Editing a nanobody against a bacterial NUDIX domain-containing protein

The target is a bacterial NUDIX domain-containing protein, and the binder is a 114-residue nanobody. All structures and outcomes here are computed predictions, with no binding measurements behind them.

Target sequence: MIAKPFALSVKVVVRNTEGEILLLRRAASSRNNAGKWDFPGGKMDAGESLDETLRREIAEETGLSVEPIRVLCTTQSESAKNRIAYLFLEASVEAGEFHLSTEHDAHQWIAAGDLASLDLCPQFLAVAESISQSLLQNQP

Starting nanobody: QVQLVESGGGLVQAEGSLRLSCLVSGDVDFNYGVGWYRQAPGKQREFVARIILTFLTFYADSVRGRFTISKDNSKKTLYLQMGSLQPEDTAVYYCRLLSRGVYWGQGTQVTVSS

Predicted structure:
């Protein structure tokens, strides 16, 4: 029987009024993908709804609140030790003052077209271009 | 052109129920997030509930467990089932669609008497 832990992770493509998207760089102390660029979000805790997970993770990591717009895509990662499914939502900034948590050491707002050239966490490379294309078609 | 038309508001006693409807017309992707906001007199408009697709739901903490959002894609209609209503729920309720543009309905008044 397979005994790998598994989880659902909510990732949020957060857009500002300029249509730029927020990326966070994983801290050098991170166990996985240190120094790679990641989306805000994280794993759903036991007993949480998806909206509770989204609100908690975004507030913790960025200080922001966001208005979810649509589902963008799904992807997954599987290693010898872990299996994770990812659900990507597009959302716009609603309120709050940006600040980083200690889990990340940098941030940037980038144009949607630049996403595929960023040094992203490897599990997101397969969907980066489709995310970028989807966002460019929905520009303000 | 896109139009959102709310209906189902009215006067109801505390602890009562109402069901709001929002009919969406025009060339718009109804799978984008669509939802309800409300505005009480003298207050800012506040988020109530949102649904993406037919099942991915989001609620304000003040209404969680009492209100249920749903929609019928074939009728292009959004619903808000409001239960256990309290005087504090008195407001104009607006339908909102956030797609390639931002769309609002005209609003429907809900009044909860004590």
């Amino acid at each position: 029987m397979i005994a790998k832990p598994f989880a659902l992770s909510v990732k949020v493509v957060v857009r500002n009024t300029e249509g730029e998207i927020l990326l966070l760089r994983r801290a050098a102390s991170s166990r996985n993908n240190a120094g790679k660029w990641d989306f805000p979000g994280g794993k759903m805790d036991a007993g949480e709804s998806l909206d509770e997970t989204l609100r908690r993770e975004i507030a913790e990591e960025t200080g922001l609140s966001v208005e979810p717009i649509r589902v963008l895509c799904t992807t997954q990662s599987e290693s010898a030790k872990n299996r994770i499914a990812y659900l990507f939502l597009e959302a716009s900034v609603e309120a709050g003052e940006f600040h980083l948590s200690t889990e990340h050491d940098a941030h940037q707002w980038i144009a949607a077209g630049d996403l595929a050239s960023l040094d992203l966490c490897p599990q997101f490379l397969a969907v980066a271009e489709s995310i970028s294309q989807s966002l460019l078609q929905n520009q303000p | 052109q896109v139009q959102l038309v709310e209906s189902g508001g009215g006067l109801v006693q505390a602890e009562g129920s109402l069901r709001l409807s929002c009919l969406v017309s025009g060339d718009v992707d109804f799978n984008y997030g669509v939802g309800w906001y409300r505005q009480a007199p003298g207050k800012q408009r506040e988020f109530v509930a949102r649904i993406i697709l037919t099942f991915l739901t989001f609620y304000a903490d003040s209404v969680r467990g009492r209100f249920t959002i749903s929609k019928d894609n074939s009728k292009k209609t959004l619903y808000l089932q409001m239960g256990s209503l309290q005087p504090e729920d008195t407001a104009v309720y607006y339908c909102r669609l956030l797609s390639r543009g931002v769309y609002w309905g005209q609003g429907t008044q809900v009044t909860v008497s004590s």

Residues are numbered sequentially along each chain, not by an antibody scheme.

The starting nanobody sits across a target strand and a neighboring helix. In CDR1, G33 makes a backbone-to-backbone hydrogen bond with the strand's I69, while Y32 rests on target I69 and R70 and hydrogen-bonds to the latter. The strand's E67 forms salt bridges with binder R50 and R96, accepts a hydrogen bond from binder Y37, and touches binder L98. In CDR2, I52 covers target P68 through R70, L56 meets target L50, and F58 spans strand and helix. On the helix, D51 engages the binder's Y59 backbone and R64 side chain, and R55 pairs with binder D61.

Each design below is made from, and compared with, the best one so far, called the parent.

1. R50G with F58L is predicted to destabilize the complex severely. Glycine removes the side chain that pairs with target E67 and hydrogen-bonds to the backbone of P68, while leucine replaces the ring lying against target L50, D51 and P68. No reliable binding arrangement emerges, and either CDR2 edit could be responsible.

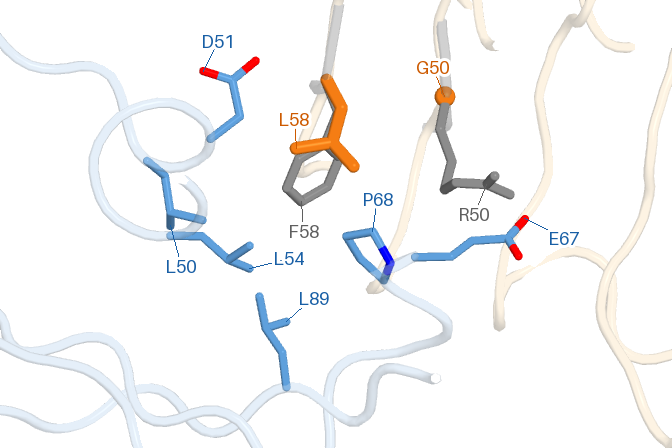
R50G and F58L laid onto the parent's pose near target L50, D51, E67 and P68, with old side chains gray, new ones orange and target residues blue. Each close-up shows one of several predicted models, with close polar atoms joined by dashes; the description keeps to bonds found in a majority of the models.

2. With L53T and L98F, predicted binding is greatly reduced. In the parent, L53 only grazes target V71, whereas L98 in CDR3 fits against target E67 and I69. A rigid phenyl ring may be too bulky there, but this design cannot be placed with confidence, and the threonine may also contribute.

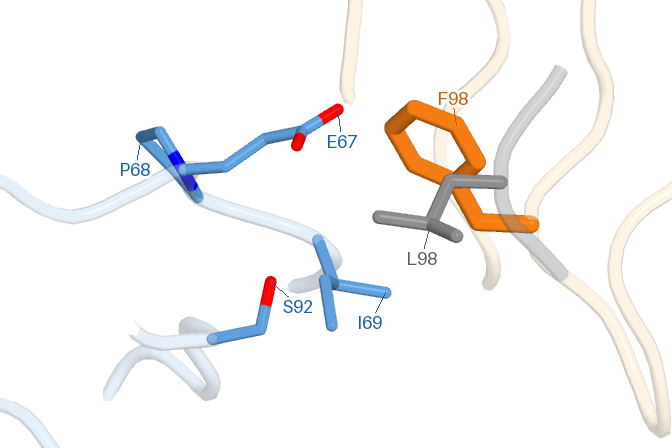
L98F beside target E67, P68, I69 and S92.

3. Combining F58Y and Y59H sharply reduces predicted binding. Tyrosine adds a hydroxyl to the ring that meets target L50, D51 and P68, and histidine replaces a residue whose backbone bonds to target D51. Burying an unpartnered hydroxyl could be costly, though there is no dependable model of this complex to check.

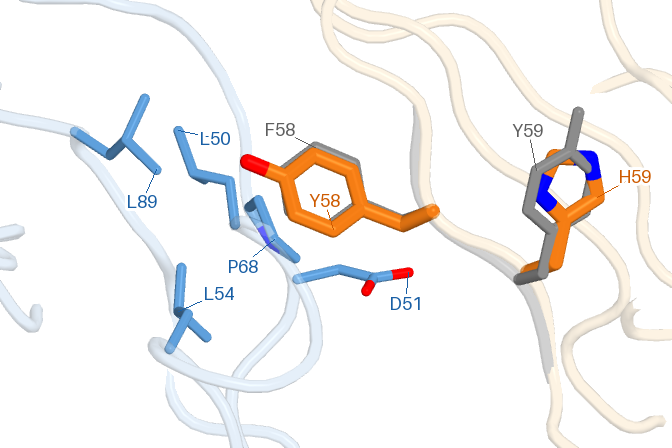
F58Y and Y59H laid onto the parent's pose, with target L50, D51, L54, P68 and L89.

4. T57K leaves predicted binding essentially unchanged. Threonine and lysine alike only brush target D51, so the added positive charge finds no salt bridge. Elsewhere, binder Y32 and R50 lose their hydrogen bonds to target R70 and P68, and binder L56 leaves target L50, at no evident net cost. The parent stays.

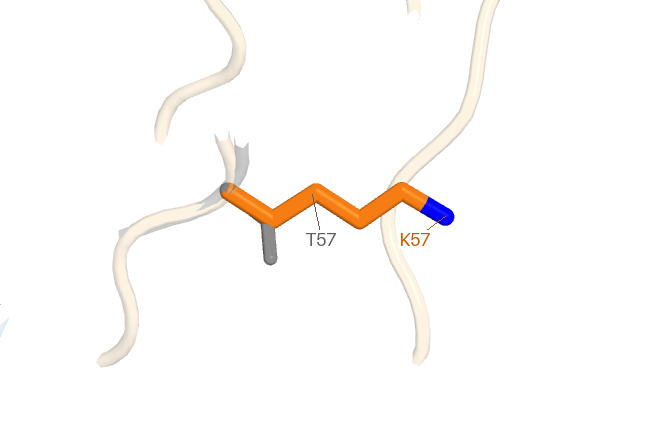
T57K, with no target residue near enough to draw.

5. R50K together with R96L is predicted to leave the complex about as stable as before. Lysine preserves the salt bridge to target E67 and the bond to the P68 backbone, while leucine gives up position 96's bridge to E67. Framework Y37 and F47 gain packing against the target strand, and binder Y32 loses its hold on it. These shifts may offset one another, and neither edit is kept.

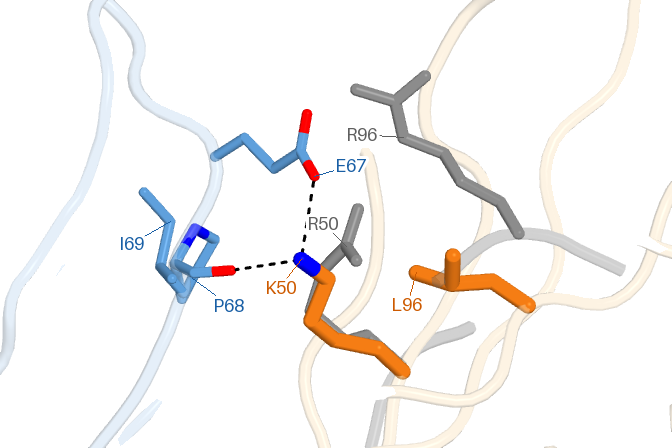
R50K and R96L near target E67, P68 and I69.

6. Y59W is predicted to stabilize the complex substantially. The backbone of this CDR2 residue keeps its hydrogen bond to target D51 and adds one to target R55. Binder R64 gains packing and a salt bridge with target E52, although binder R50 loses its bond to the target's P68 backbone. Since the new contacts do not involve the indole ring, tryptophan probably acts indirectly, settling this part of the nanobody against the charged helix. This design becomes the parent.

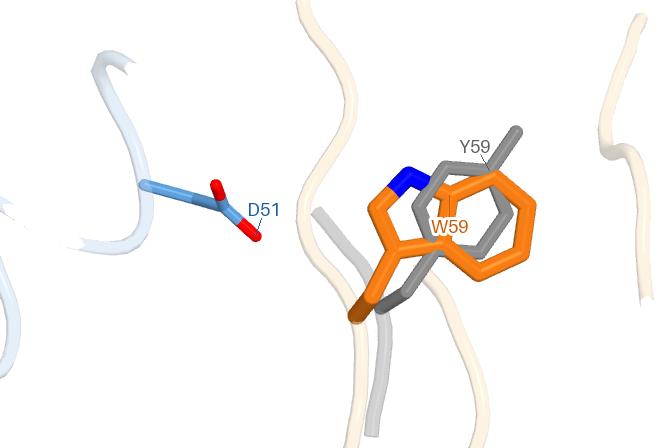
Y59W next to target D51.

7. With L98R and R100P in CDR3, predicted binding is improved. Arginine retains leucine's packing against target E67 and I69 and adds a salt bridge to E67, as suits a long hydrocarbon stem with a charged tip. Position 100 only skims target N138 before and after. Binder Y37 loses its hydrogen bond to target E67, and binder Y32 its packing against target N138. The new bridge is a plausible cause, but the edits are not tested separately. Both carry forward.

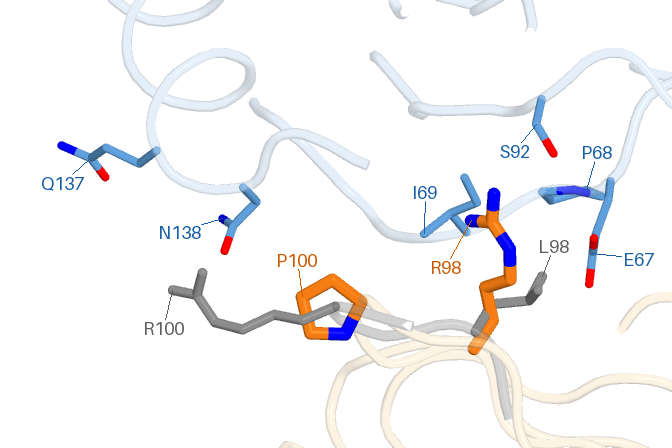
L98R and R100P with target E67, I69, S92 and N138.

8. V102I makes no appreciable difference to predicted binding. Neither side chain keeps a lasting contact with the target, so the extra methyl group in CDR3 apparently has nothing to engage. The parent is retained.

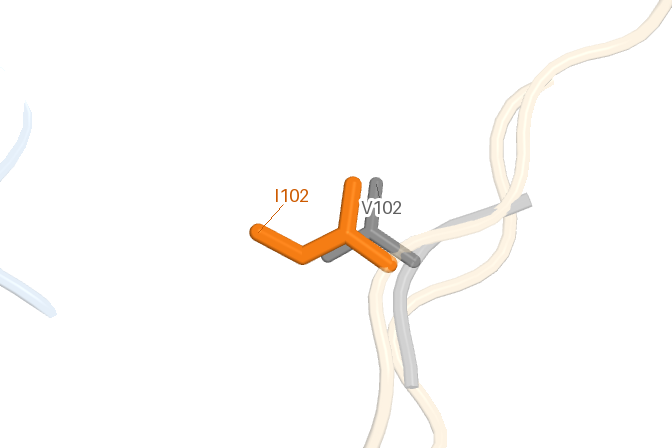
V102I, with no target residue within drawing range.

9. G33H plus F58Y is predicted to destabilize the complex greatly, and no trustworthy placement is found. Binder G33 lies close enough to target I69 for their backbones to bond, which may leave no room for histidine. However, F58Y, which alters the ring against target D51 and P68, also appears in design 3 and could account for the loss itself.

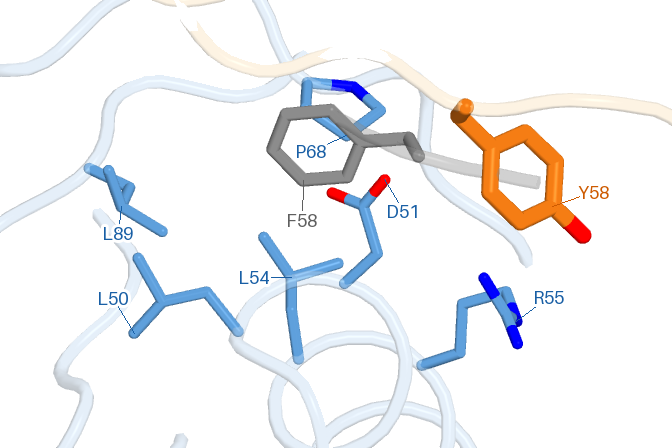
F58Y among target L50, D51, L54, R55, P68 and L89.

10. G33A with V102I improves predicted binding. Alanine keeps the backbone hydrogen bond to target I69 and adds nonpolar packing against that residue, while binder R50 loses its packing against target E67. Binder I102 still has no lasting target contact and was neutral alone in design 8, so the gain most likely comes from alanine's methyl group filling a small gap. Both edits enter the parent.

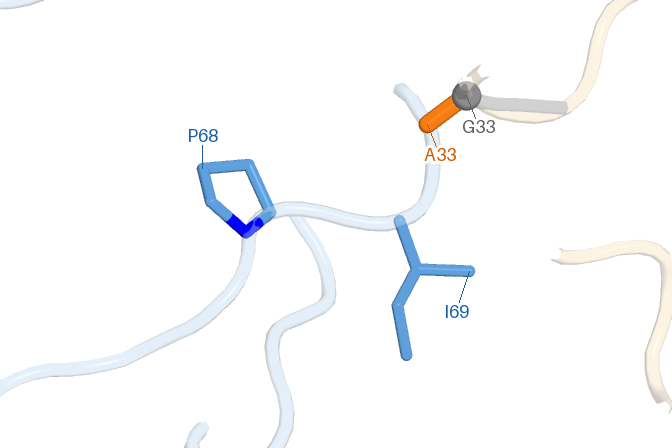
G33A beside target P68 and I69.

11. When I52R and F58Q are introduced, predicted binding falls steeply. The parent's I52 covers target P68, I69 and R70, and its F58 lies against target D51 and P68. Charged or polar replacements would have to shed water to occupy this partly nonpolar surface, which may explain why no convincing complex is modelled.

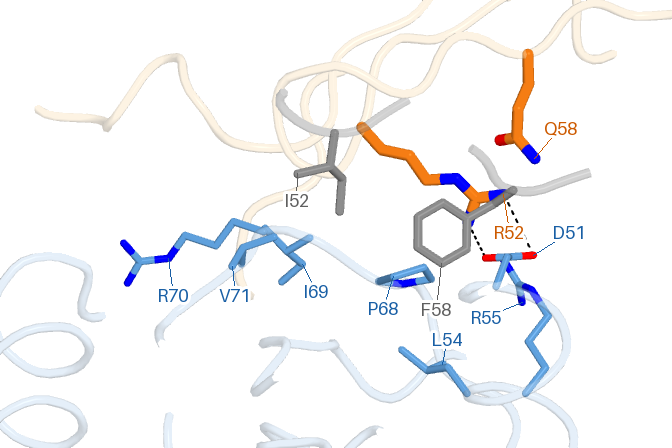
I52R and F58Q near target D51, R55, P68, I69 and R70.

12. Y32G is predicted to destabilize the complex. In the current parent, the tyrosine lies across target I69 and R70 and hydrogen-bonds to target N138, whereas glycine hardly reaches I69. Target E67 also loses its salt bridge with binder R50 and its packing with binder R98. The ring thus seems both to supply contact surface and to steady the wider interface.

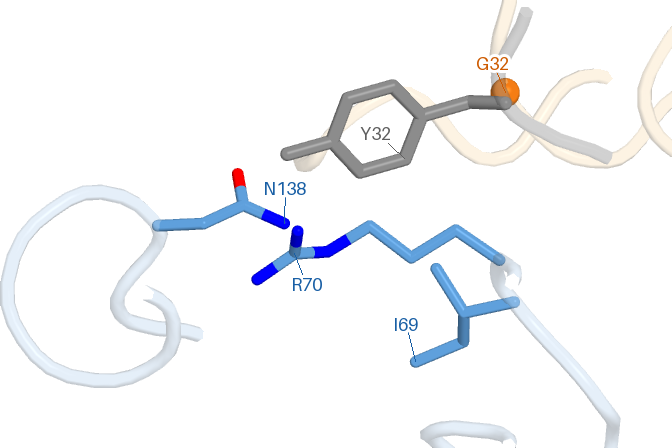
Y32G with target I69, R70 and N138.

13. R98Q reduces predicted binding. Glutamine still touches target I69 but loses arginine's packing and salt bridge with target E67 and its hydrogen bond to target S92. Binder L56 also leaves target L50, and renewed contacts from binder Y37 and R50 to E67 do not compensate. This suggests that arginine's charge and reach matter here.

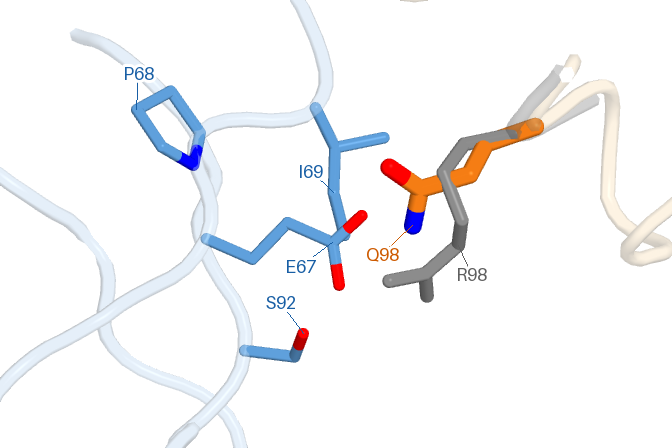
R98Q beside target E67, P68, I69 and S92.

14. Pairing R50Y with F58V is predicted to destabilize the complex strongly. Tyrosine cannot replace the salt bridge to target E67, and valine is probably too short to cover target D51 and P68 as the ring does. The binding geometry becomes uncertain, and the two effects cannot be separated.

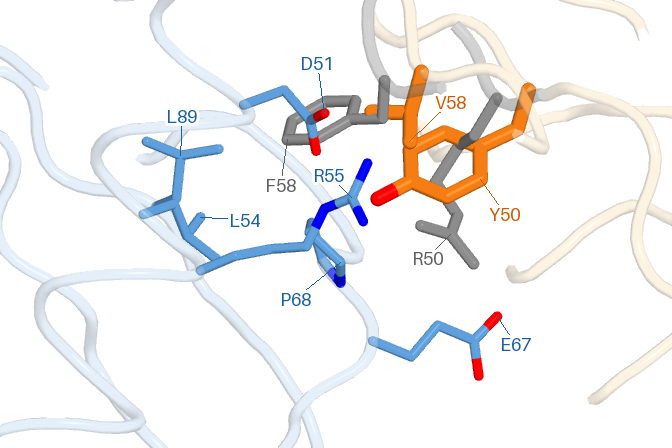
R50Y and F58V near target D51, R55, E67 and P68.

15. For L53K with F58V, predicted binding is greatly reduced. The parent's L53 now rests against target V71, so lysine brings charge to a nonpolar contact, while valine removes the ring from target D51 and P68. With no well-defined complex to inspect, either edit or both may be the cause.

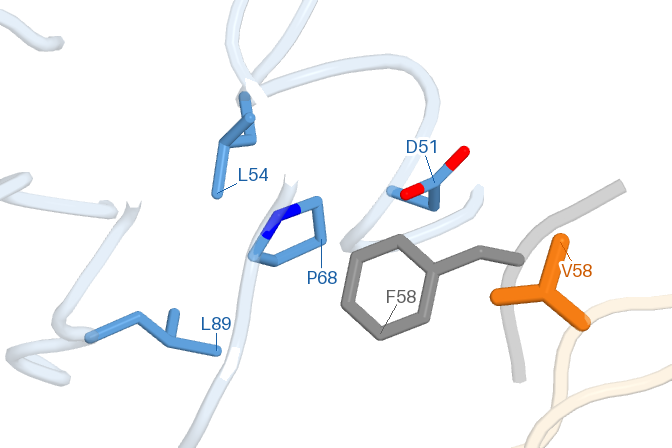
F58V with target D51, L54, P68 and L89.

The best design overall is design 10, carrying G33A, Y59W, L98R, R100P and V102I. Its interface is modelled with confidence, and its predicted binding is greatly improved over the start.

Final nanobody: QVQLVESGGGLVQAEGSLRLSCLVSGDVDFNYAVGWYRQAPGKQREFVARIILTFLTFWADSVRGRFTISKDNSKKTLYLQMGSLQPEDTAVYYCRLRSPGIYWGQGTQVTVSS

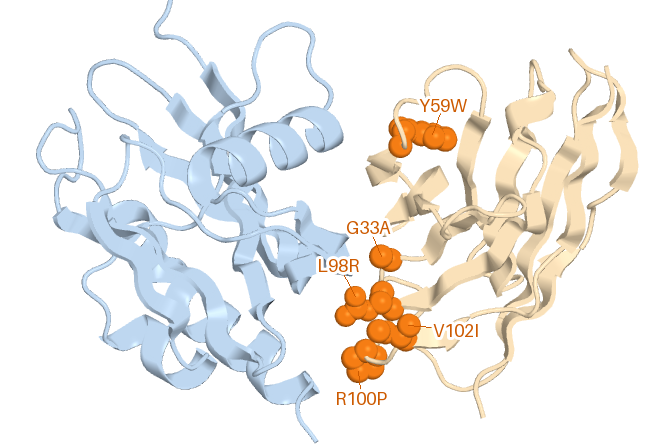
The whole final complex, with the target pale blue, the binder pale orange and side chains that differ from the start as orange spheres.

Along the target strand, the predictions favor close packing combined with positive charge around E67. Binder R50, R96 and R98 supply that charge, with the clearest evidence for R98; lysine at 50 with leucine at 96 is tolerated. The packing comes from the binder's aromatic Y32, small A33 and nonpolar I52 and L53. At the target helix, the predictions favor tryptophan at binder position 59, alongside binder D61 pairing with target R55 and binder R64 with target D51 and E52.

They argue against stripping the side chain from binder position 32 or replacing R98 with glutamine. Paired edits also suggest, less firmly, avoiding rings at 33 and 98, charges at 52 and 53, and an uncharged residue at 50. Binder F58 is best kept: it is never edited alone, but every design that replaces it, even with tyrosine, has greatly reduced predicted binding.